Researcher: The starting design is a 63-residue minibinder: SKKMSKREKYEYIYKILVPIINKNSKDLSADDLLEIAKAYLSKYLGKDYADFLIRRLKMILYP

Its target is an EthD family reductase from Actinomycetes, possibly a single domain: MIKLVGVVRRRPEMTPEEFYRVWRSDVATLAVRLPGLRGYRQNHAVQGSRAWPWDGAAELWFDDVAAQKAAFASSEAAALAALEADLFAEVQWFLATEHVVMPLPDPPTEGTR

How does the binder sit?

Modeller: Its first helix lies along an alanine-rich stretch of the target, from Ala73 to Ala85. Its third helix sets Phe52 and Met59 against hydrophobic target residues, including Phe72, Phe88, Val91 and Trp93, while its Arg56 forms a salt bridge with target Glu84. All structures and binding changes here are computed, with no measurement to confirm them. Each candidate is compared with the reference, the best design so far.

Researcher: What does Met4Glu+Arg55Phe do to the binder? Met4 has no steady contact, and Arg55 only grazes target Glu90 and Trp93.

Modeller: Predicted binding is stronger, and this becomes the reference. Glu4 stays off the interface, while Phe55 rests against target Val91 and Trp93. Covering that hydrophobic strand surface may help, though the changes are not separated.

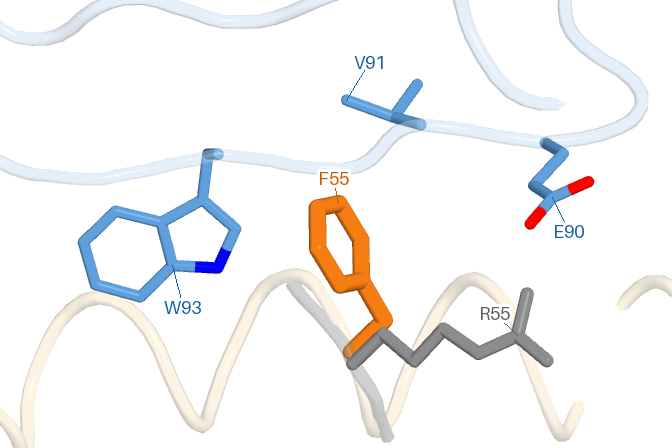
Arg55Phe by target Glu90, Val91 and Trp93, with the old side chain gray, the new orange and target residues blue. The close-ups each come from a single predicted structure, whose polar contacts are dashed; the text follows the consensus of the predictions, so the two can differ.

Researcher: And Glu11Arg+Ile60Tyr? Glu11 lies against target Ala78 and Ala79, Ile60 against target Phe72 and Ala73.

Modeller: It ranks far worse, with no reliable placement on the target. Both replacements are larger and may crowd closely fitted spots, but there are no contacts to check that against.

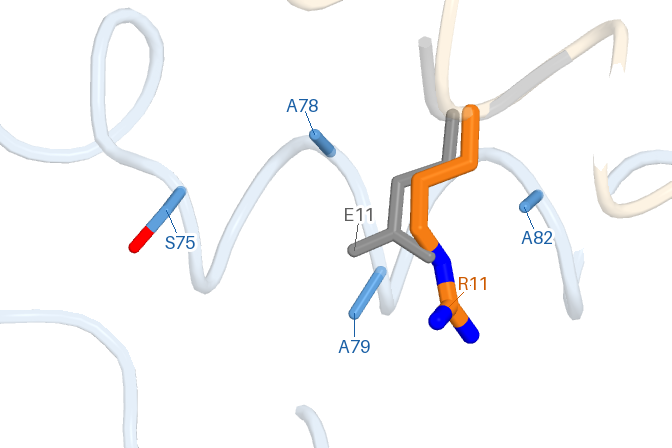
Glu11Arg near target Ala78, Ala79 and Ala82.

Researcher: What about Val18Ala+Phe55Asn? Val18 touches target Ala73, and Phe55 covers target Val91 and Trp93.

Modeller: The modelled interface improves, and both changes are carried forward. Ala18 keeps its contact, and binder Asn22 now reaches target Ala73 too. Asn55 hydrogen-bonds to target Trp93 and the Val91 backbone. A small amide may suit the strand's polar groups, and a shorter residue 18 may let the helix settle.

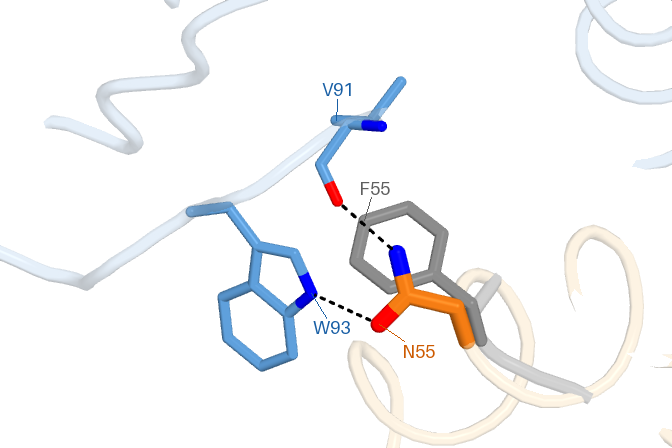
Phe55Asn beside target Val91 and Trp93.

Researcher: How does Phe52Met+Tyr62Phe fare? Phe52 nestles among target Glu84, Ala85, Phe88 and Val91; Tyr62 meets target Val65 and Lys69.

Modeller: It is a much poorer predicted binder, and its position is uncertain. Flexible methionine may fill the ring's space badly, though the lost hydroxyl at 62 could also matter.

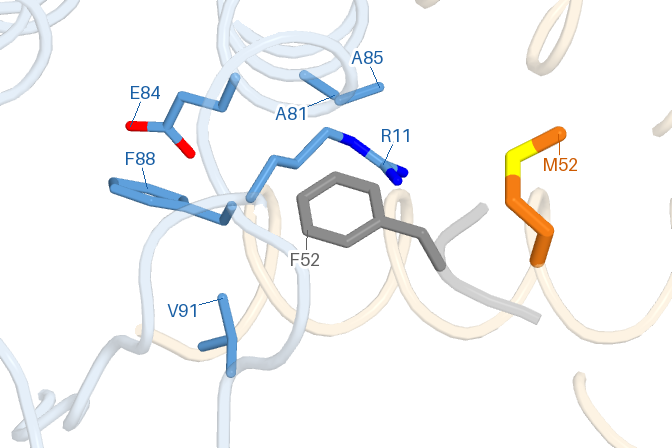
Phe52Met overlaid on the reference pose, near target Glu84, Ala85, Phe88 and Val91.

Researcher: Take Lys15Ile+Asn22Ile. Lys15 runs along target Ser75 and Ala78, and Asn22 touches target Ala73.

Modeller: Predicted binding is weaker. Ile22 still meets target Ala73, while Ile15 keeps Ala78 but loses Ser75. Branching close to the backbone perhaps limits its reach, and the added hydrophobicity brings no new partners.

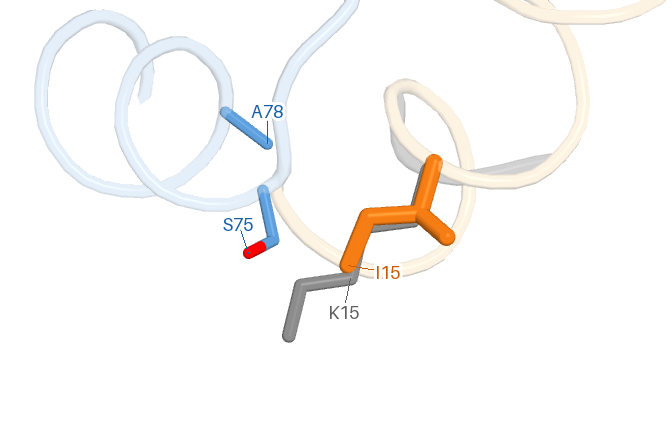
Lys15Ile beside target Ser75 and Ala78.

Researcher: What of Arg7Phe+Glu11Tyr? Arg7 contacts target Ala82 and Leu83 and forms a salt bridge with Asp86; Glu11 covers target Ala78 and Ala79.

Modeller: The pair is predicted to be strongly deleterious, and no dependable complex emerges. Phenylalanine cannot make the salt bridge, and these rings may be too bulky for such a shallow surface.

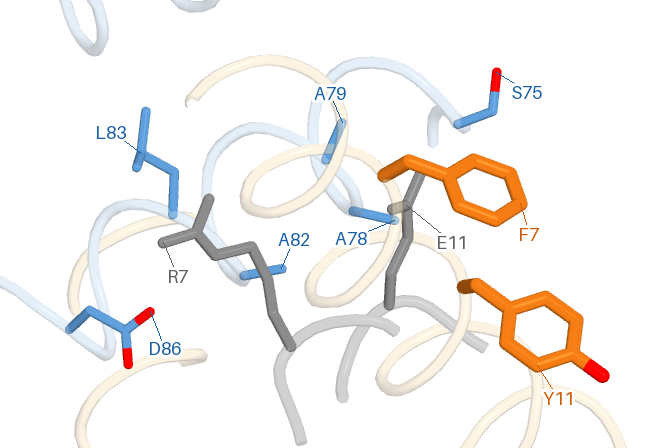
Arg7Phe+Glu11Tyr overlaid on the reference pose, along target Ala78, Ala79, Ala82 and Asp86.

Researcher: And Tyr10Phe+Asp48His? Tyr10 sits over target Ala81, Ala82 and Ala85, while Asp48 just brushes target Arg11.

Modeller: This ranks better and becomes the reference. Phe10 covers the same alanines, whose methyl groups offer a hydroxyl nothing to bond with. His48 lies against target Arg11 and Ala89 and hydrogen-bonds to the Ala85 backbone. Either change could account for the gain.

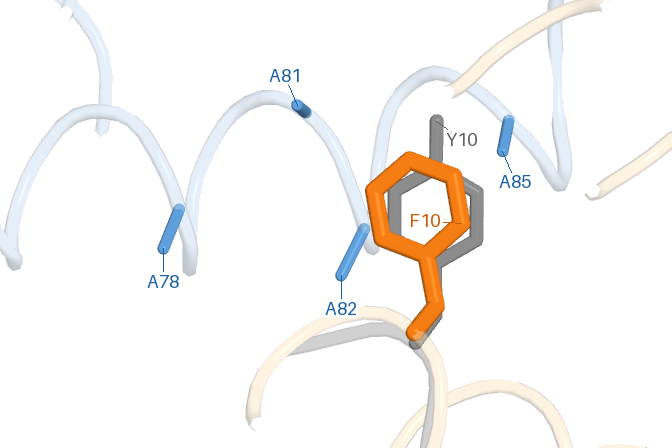
Tyr10Phe over target Ala81, Ala82 and Ala85.

Researcher: What happens with Lys6Arg+Phe52Met? Lys6 has no lasting contact; Phe52 meets target Glu84, Ala85, Phe88 and Val91.

Modeller: The modelled interface deteriorates sharply. Met52 retains only target Ala85, and binder Asn55 loses its hydrogen bond to target Trp93. Since Arg6 stays clear of the target and both Met52 candidates fare badly, methionine is the likelier cause.

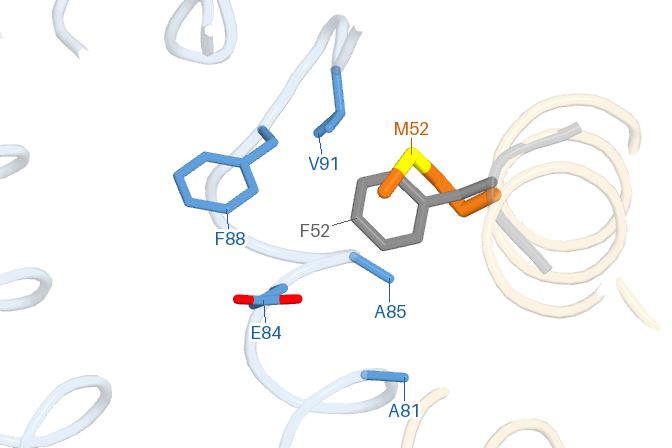
Phe52Met near target Glu84, Ala85, Phe88 and Val91.

Researcher: Consider Asn55Trp+Pro63Tyr. Asn55 hydrogen-bonds to target Val91 and Trp93, and Pro63 touches target Val65.

Modeller: That is a poorer predicted binder. Trp55 leans on the same partners without the hydrogen bonds, and Tyr63 moves to target Trp93 and Leu95. Binder Lys58 loses target Trp93 and binder Met59 loses target Leu4, suggesting that the rings displace existing contacts.

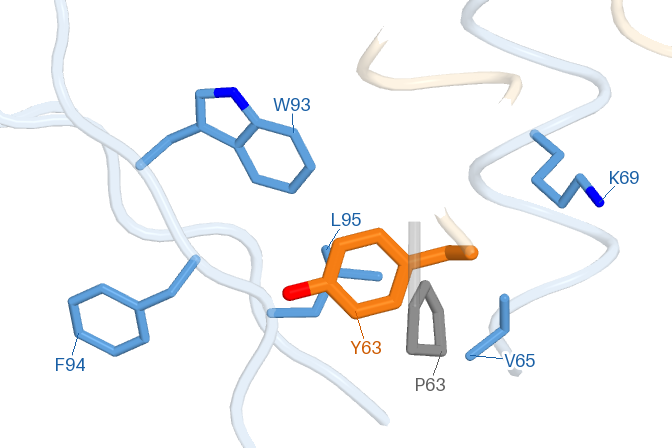
Pro63Tyr near target Val65, Trp93 and Leu95.

Researcher: How about Glu11Ile+Ser25Lys? Glu11 rests on target Ala78 and Ala79, and Ser25 skims target Lys69.

Modeller: Predicted binding is much weaker. Ile11 keeps both alanines and adds target Ala82, but binder Phe10 loses target Ala85. Lys25 brings a positive charge near target Lys69, so repulsion may combine with a disturbed helix fit.

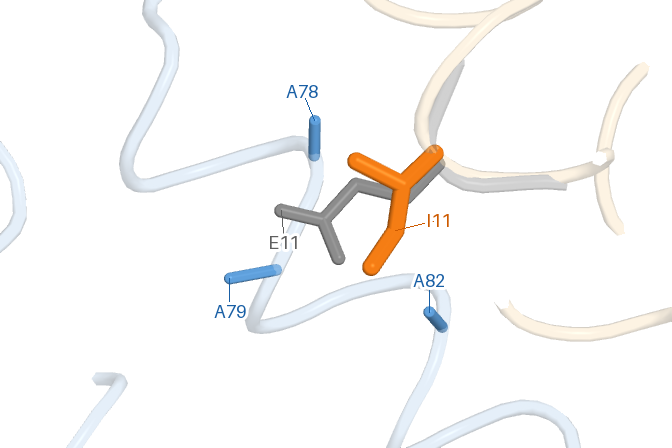
Glu11Ile by target Ala78, Ala79 and Ala82.

Researcher: And Tyr14Asp+Lys58Arg? Tyr14 spans target Ala77, Ala78 and Ala81 and hydrogen-bonds to the Phe72 backbone; Lys58 lies against target Trp93.

Modeller: It ranks far worse and has no well-defined binding position. I suspect Asp14 more than the conservative Arg58, because it replaces a broad ring with a short, charged group on a nonpolar patch.

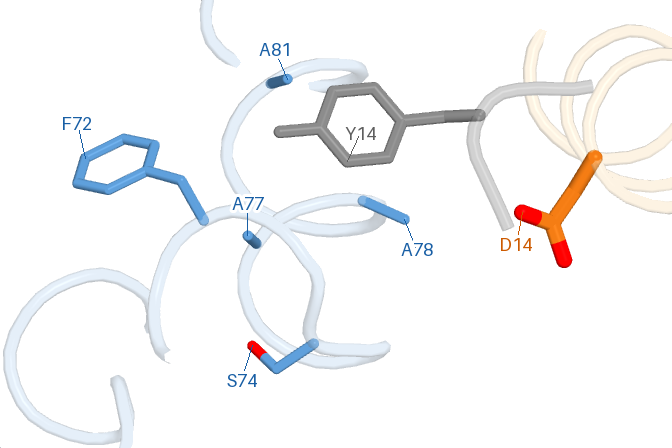
Tyr14Asp overlaid on the reference pose, near target Phe72, Ala77, Ala78 and Ala81.

Researcher: What does Arg7Gln+Lys15Leu give? Arg7 meets target Ala82, Leu83 and Asp86; Lys15 meets target Ser75 and Ala78.

Modeller: The pair is predicted to be neutral, so the reference stands. Gln7 keeps only target Ala82, giving up the salt bridge, while Leu15 preserves both of lysine's contacts. The bridge seems dispensable, unless leucine compensates.

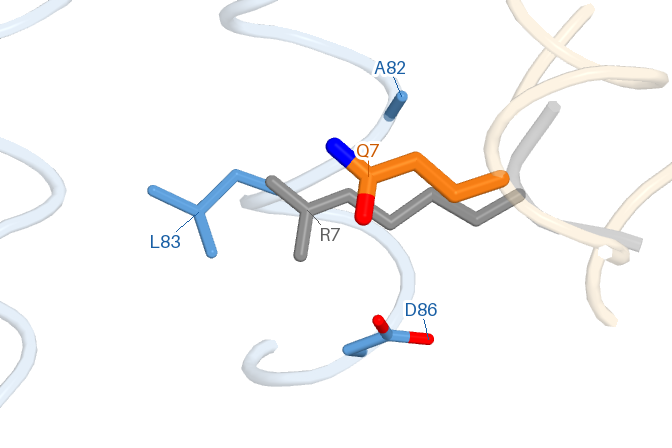
Arg7Gln beside target Ala82, Leu83 and Asp86.

Researcher: What about Tyr49Asp+Asn55Glu? Tyr49 touches target Ala85 and hydrogen-bonds to Arg11 and Asp86; Asn55 bonds to target Val91 and Trp93.

Modeller: It ranks about the same and is not adopted. Asp49 sits near the like charge of target Asp86, and Glu55 hardly reaches target Trp93. Binder His48 gains a hydrogen bond to the target's Phe88 backbone, but the contacts do not really explain this tolerance.

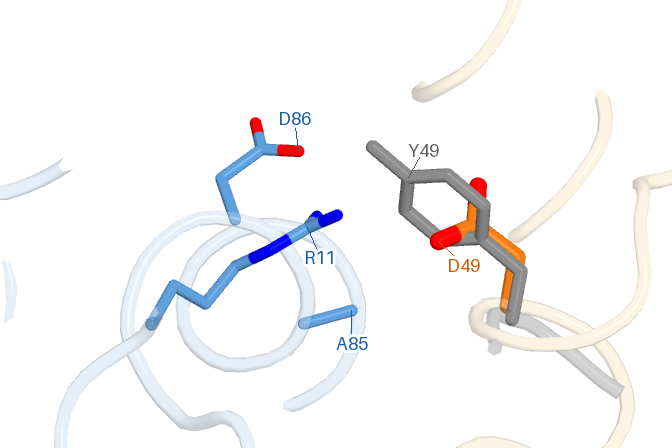
Tyr49Asp near target Arg11, Ala85 and Asp86.

Researcher: Take Glu11Gly+Phe52Gln. Glu11 covers target Ala78 and Ala79; Phe52 sits among target Glu84, Ala85, Phe88 and Val91.

Modeller: Predicted binding is far weaker, with no trustworthy docked arrangement. Glycine removes a side chain and tends to loosen helices, while glutamine puts a polar group in a largely hydrophobic site. Either might be responsible.

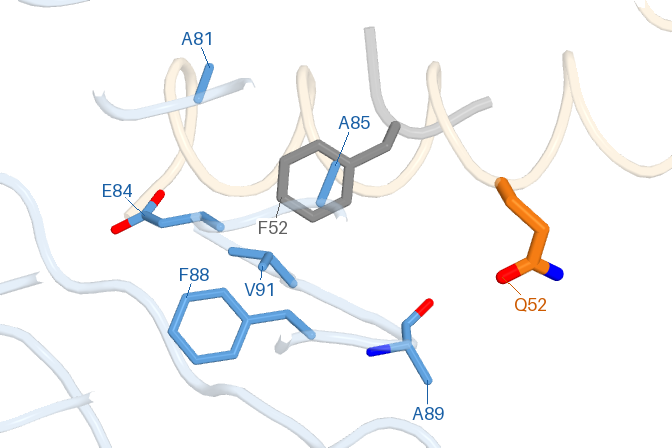
Phe52Gln overlaid on the reference pose, near target Ala85, Phe88 and Val91.

Researcher: And Glu11Asp+Leu61Asp? Glu11 has those same alanine contacts, and the Leu61 backbone hydrogen-bonds to target Lys69.

Modeller: The modelled interface deteriorates badly. Asp11 only skims target Ala78, Ala79 and Ala82, and binder residues 60 and 61 both lose their backbone bonds to target Lys69. Keeping the charge at 11 may not make up for lost reach, and Asp61 may unsettle the helix end.

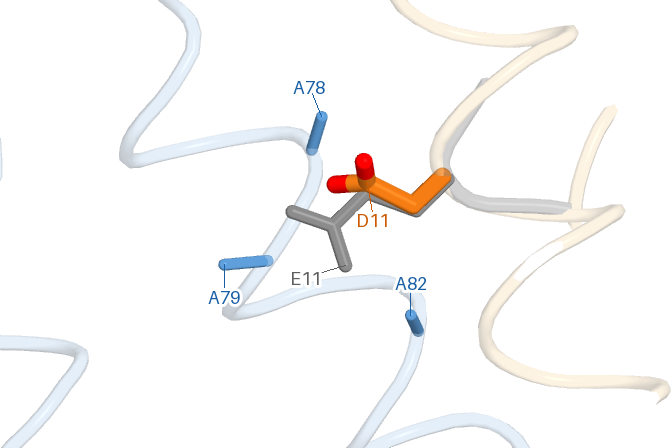
Glu11Asp near target Ala78, Ala79 and Ala82.

Researcher: How does Met59Leu+Tyr62Phe compare? Met59 contacts target Leu4, Phe72 and Trp93, with a backbone bond to Gln68; Tyr62 now touches target Trp93.

Modeller: Predicted binding is essentially unchanged, and the reference stays. Leu59 reproduces methionine's contacts, so a similar-sized hydrophobic residue appears to serve. Phe62 makes only glancing contacts. Its tolerance here points further to Met52 as the problem in Phe52Met+Tyr62Phe.

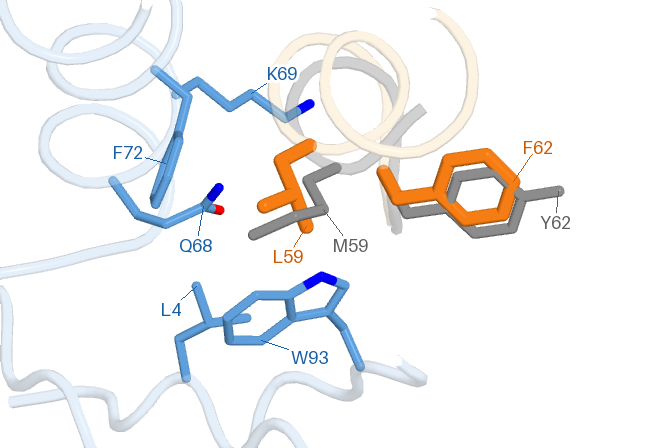
Met59Leu+Tyr62Phe near target Leu4, Gln68, Lys69, Phe72 and Trp93.

Researcher: What of Phe52Asn+Tyr62Glu? Phe52 meets target Glu84, Ala85, Phe88 and Val91, and Tyr62 meets target Trp93.

Modeller: It ranks level with the reference, which is kept. Asn52 touches only target Ala85, but Glu62 forms a salt bridge with target Lys69, possibly offsetting the loss. The ring at 52 is therefore not indispensable, though the contacts leave unclear why asparagine is tolerated here.

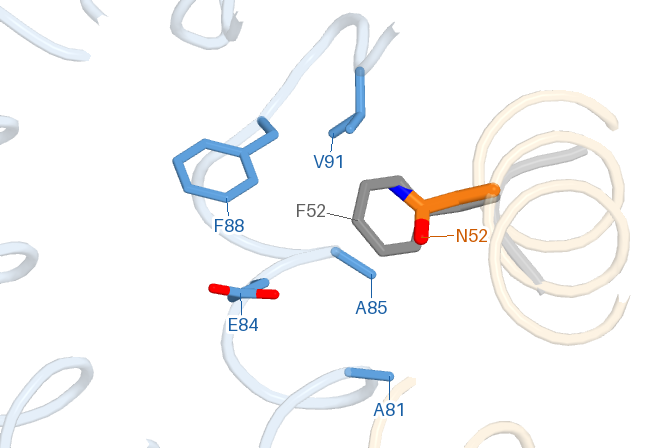
Phe52Asn near target Glu84, Ala85, Phe88 and Val91.

Researcher: Consider Lys3Glu+Phe10Tyr. Lys3 touches target Asp86 and lies near the like charge of target Arg11; Phe10 covers target Ala81, Ala82 and Ala85.

Modeller: This is a far poorer predicted binder. Glu3 gains a salt bridge with target Arg11 but approaches negatively charged Asp86. Tyr10 keeps the alanine contacts. The new repulsion or the restored hydroxyl could be costly, and their shares are unknown.

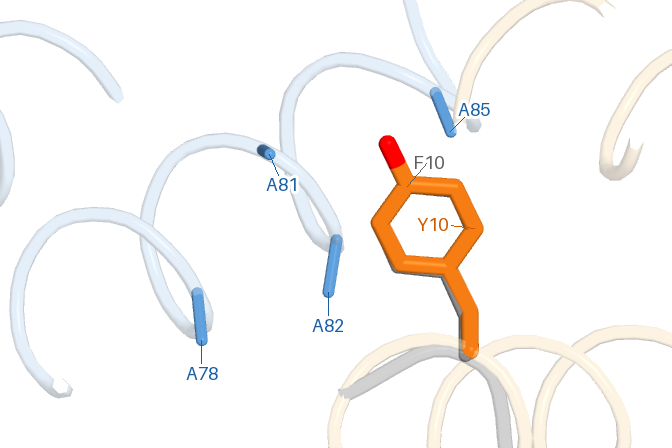
Phe10Tyr over target Ala81, Ala82 and Ala85.

Researcher: And Tyr14Glu+Phe52Glu? Tyr14 meets target Phe72, Ala77, Ala78 and Ala81; Phe52 meets target Glu84, Ala85, Phe88 and Val91.

Modeller: The pair is predicted to be severely deleterious, leaving the binder's placement unresolved. Burying carboxylates on these mostly nonpolar patches is probably costly, and Glu52 may also repel target Glu84.

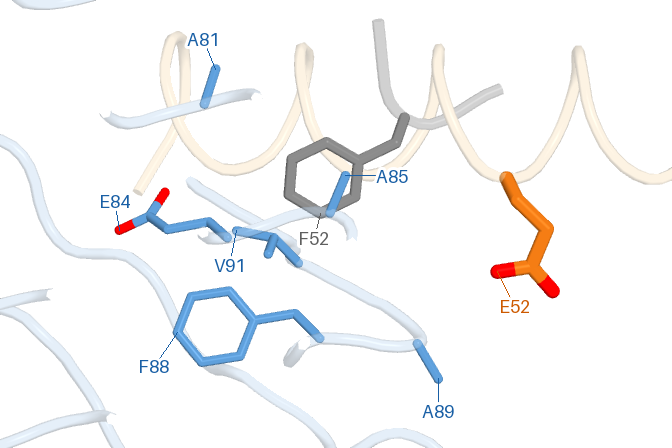
Phe52Glu overlaid on the reference pose, near target Glu84, Ala85, Phe88 and Val91.

Researcher: Which design is best overall?

Modeller: The one carrying Met4Glu+Tyr10Phe+Val18Ala+Asp48His+Arg55Asn ranks far better than the start and has a confidently predicted interface: SKKESKREKFEYIYKILAPIINKNSKDLSADDLLEIAKAYLSKYLGKHYADFLINRLKMILYP

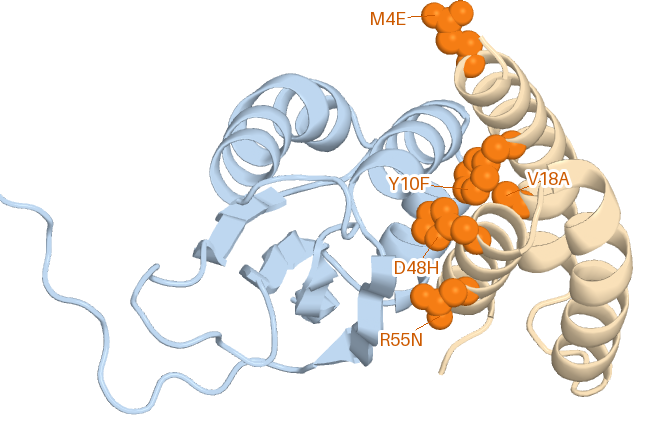
The final complex, with the target pale blue, the binder pale orange and side chains that differ from the start as orange spheres.

Researcher: What does this target want from a binder?

Modeller: Every candidate pairs its changes, so single-position preferences are inferences. On the binder's first helix, the predictions favor Phe10, Glu11 and Tyr14 against the target's alanines, with a small residue at 18. Every candidate replacing Glu11 or Tyr14 ranks far worse.

On the third helix, they favor His48 and Asn55 for hydrogen bonds to the target backbone, methionine or leucine at 59, and phenylalanine at 52, although Asn52 is tolerated alongside Glu62. Binder Arg56 pairs with target Glu84 but is never varied. Positions 7, 49 and 62 seem more forgiving.

The predictions argue against acids at binder positions 3 and 14, methionine, glutamine or glutamate at 52, added bulk at 55 and 63 together, and a positive charge beside target Lys69.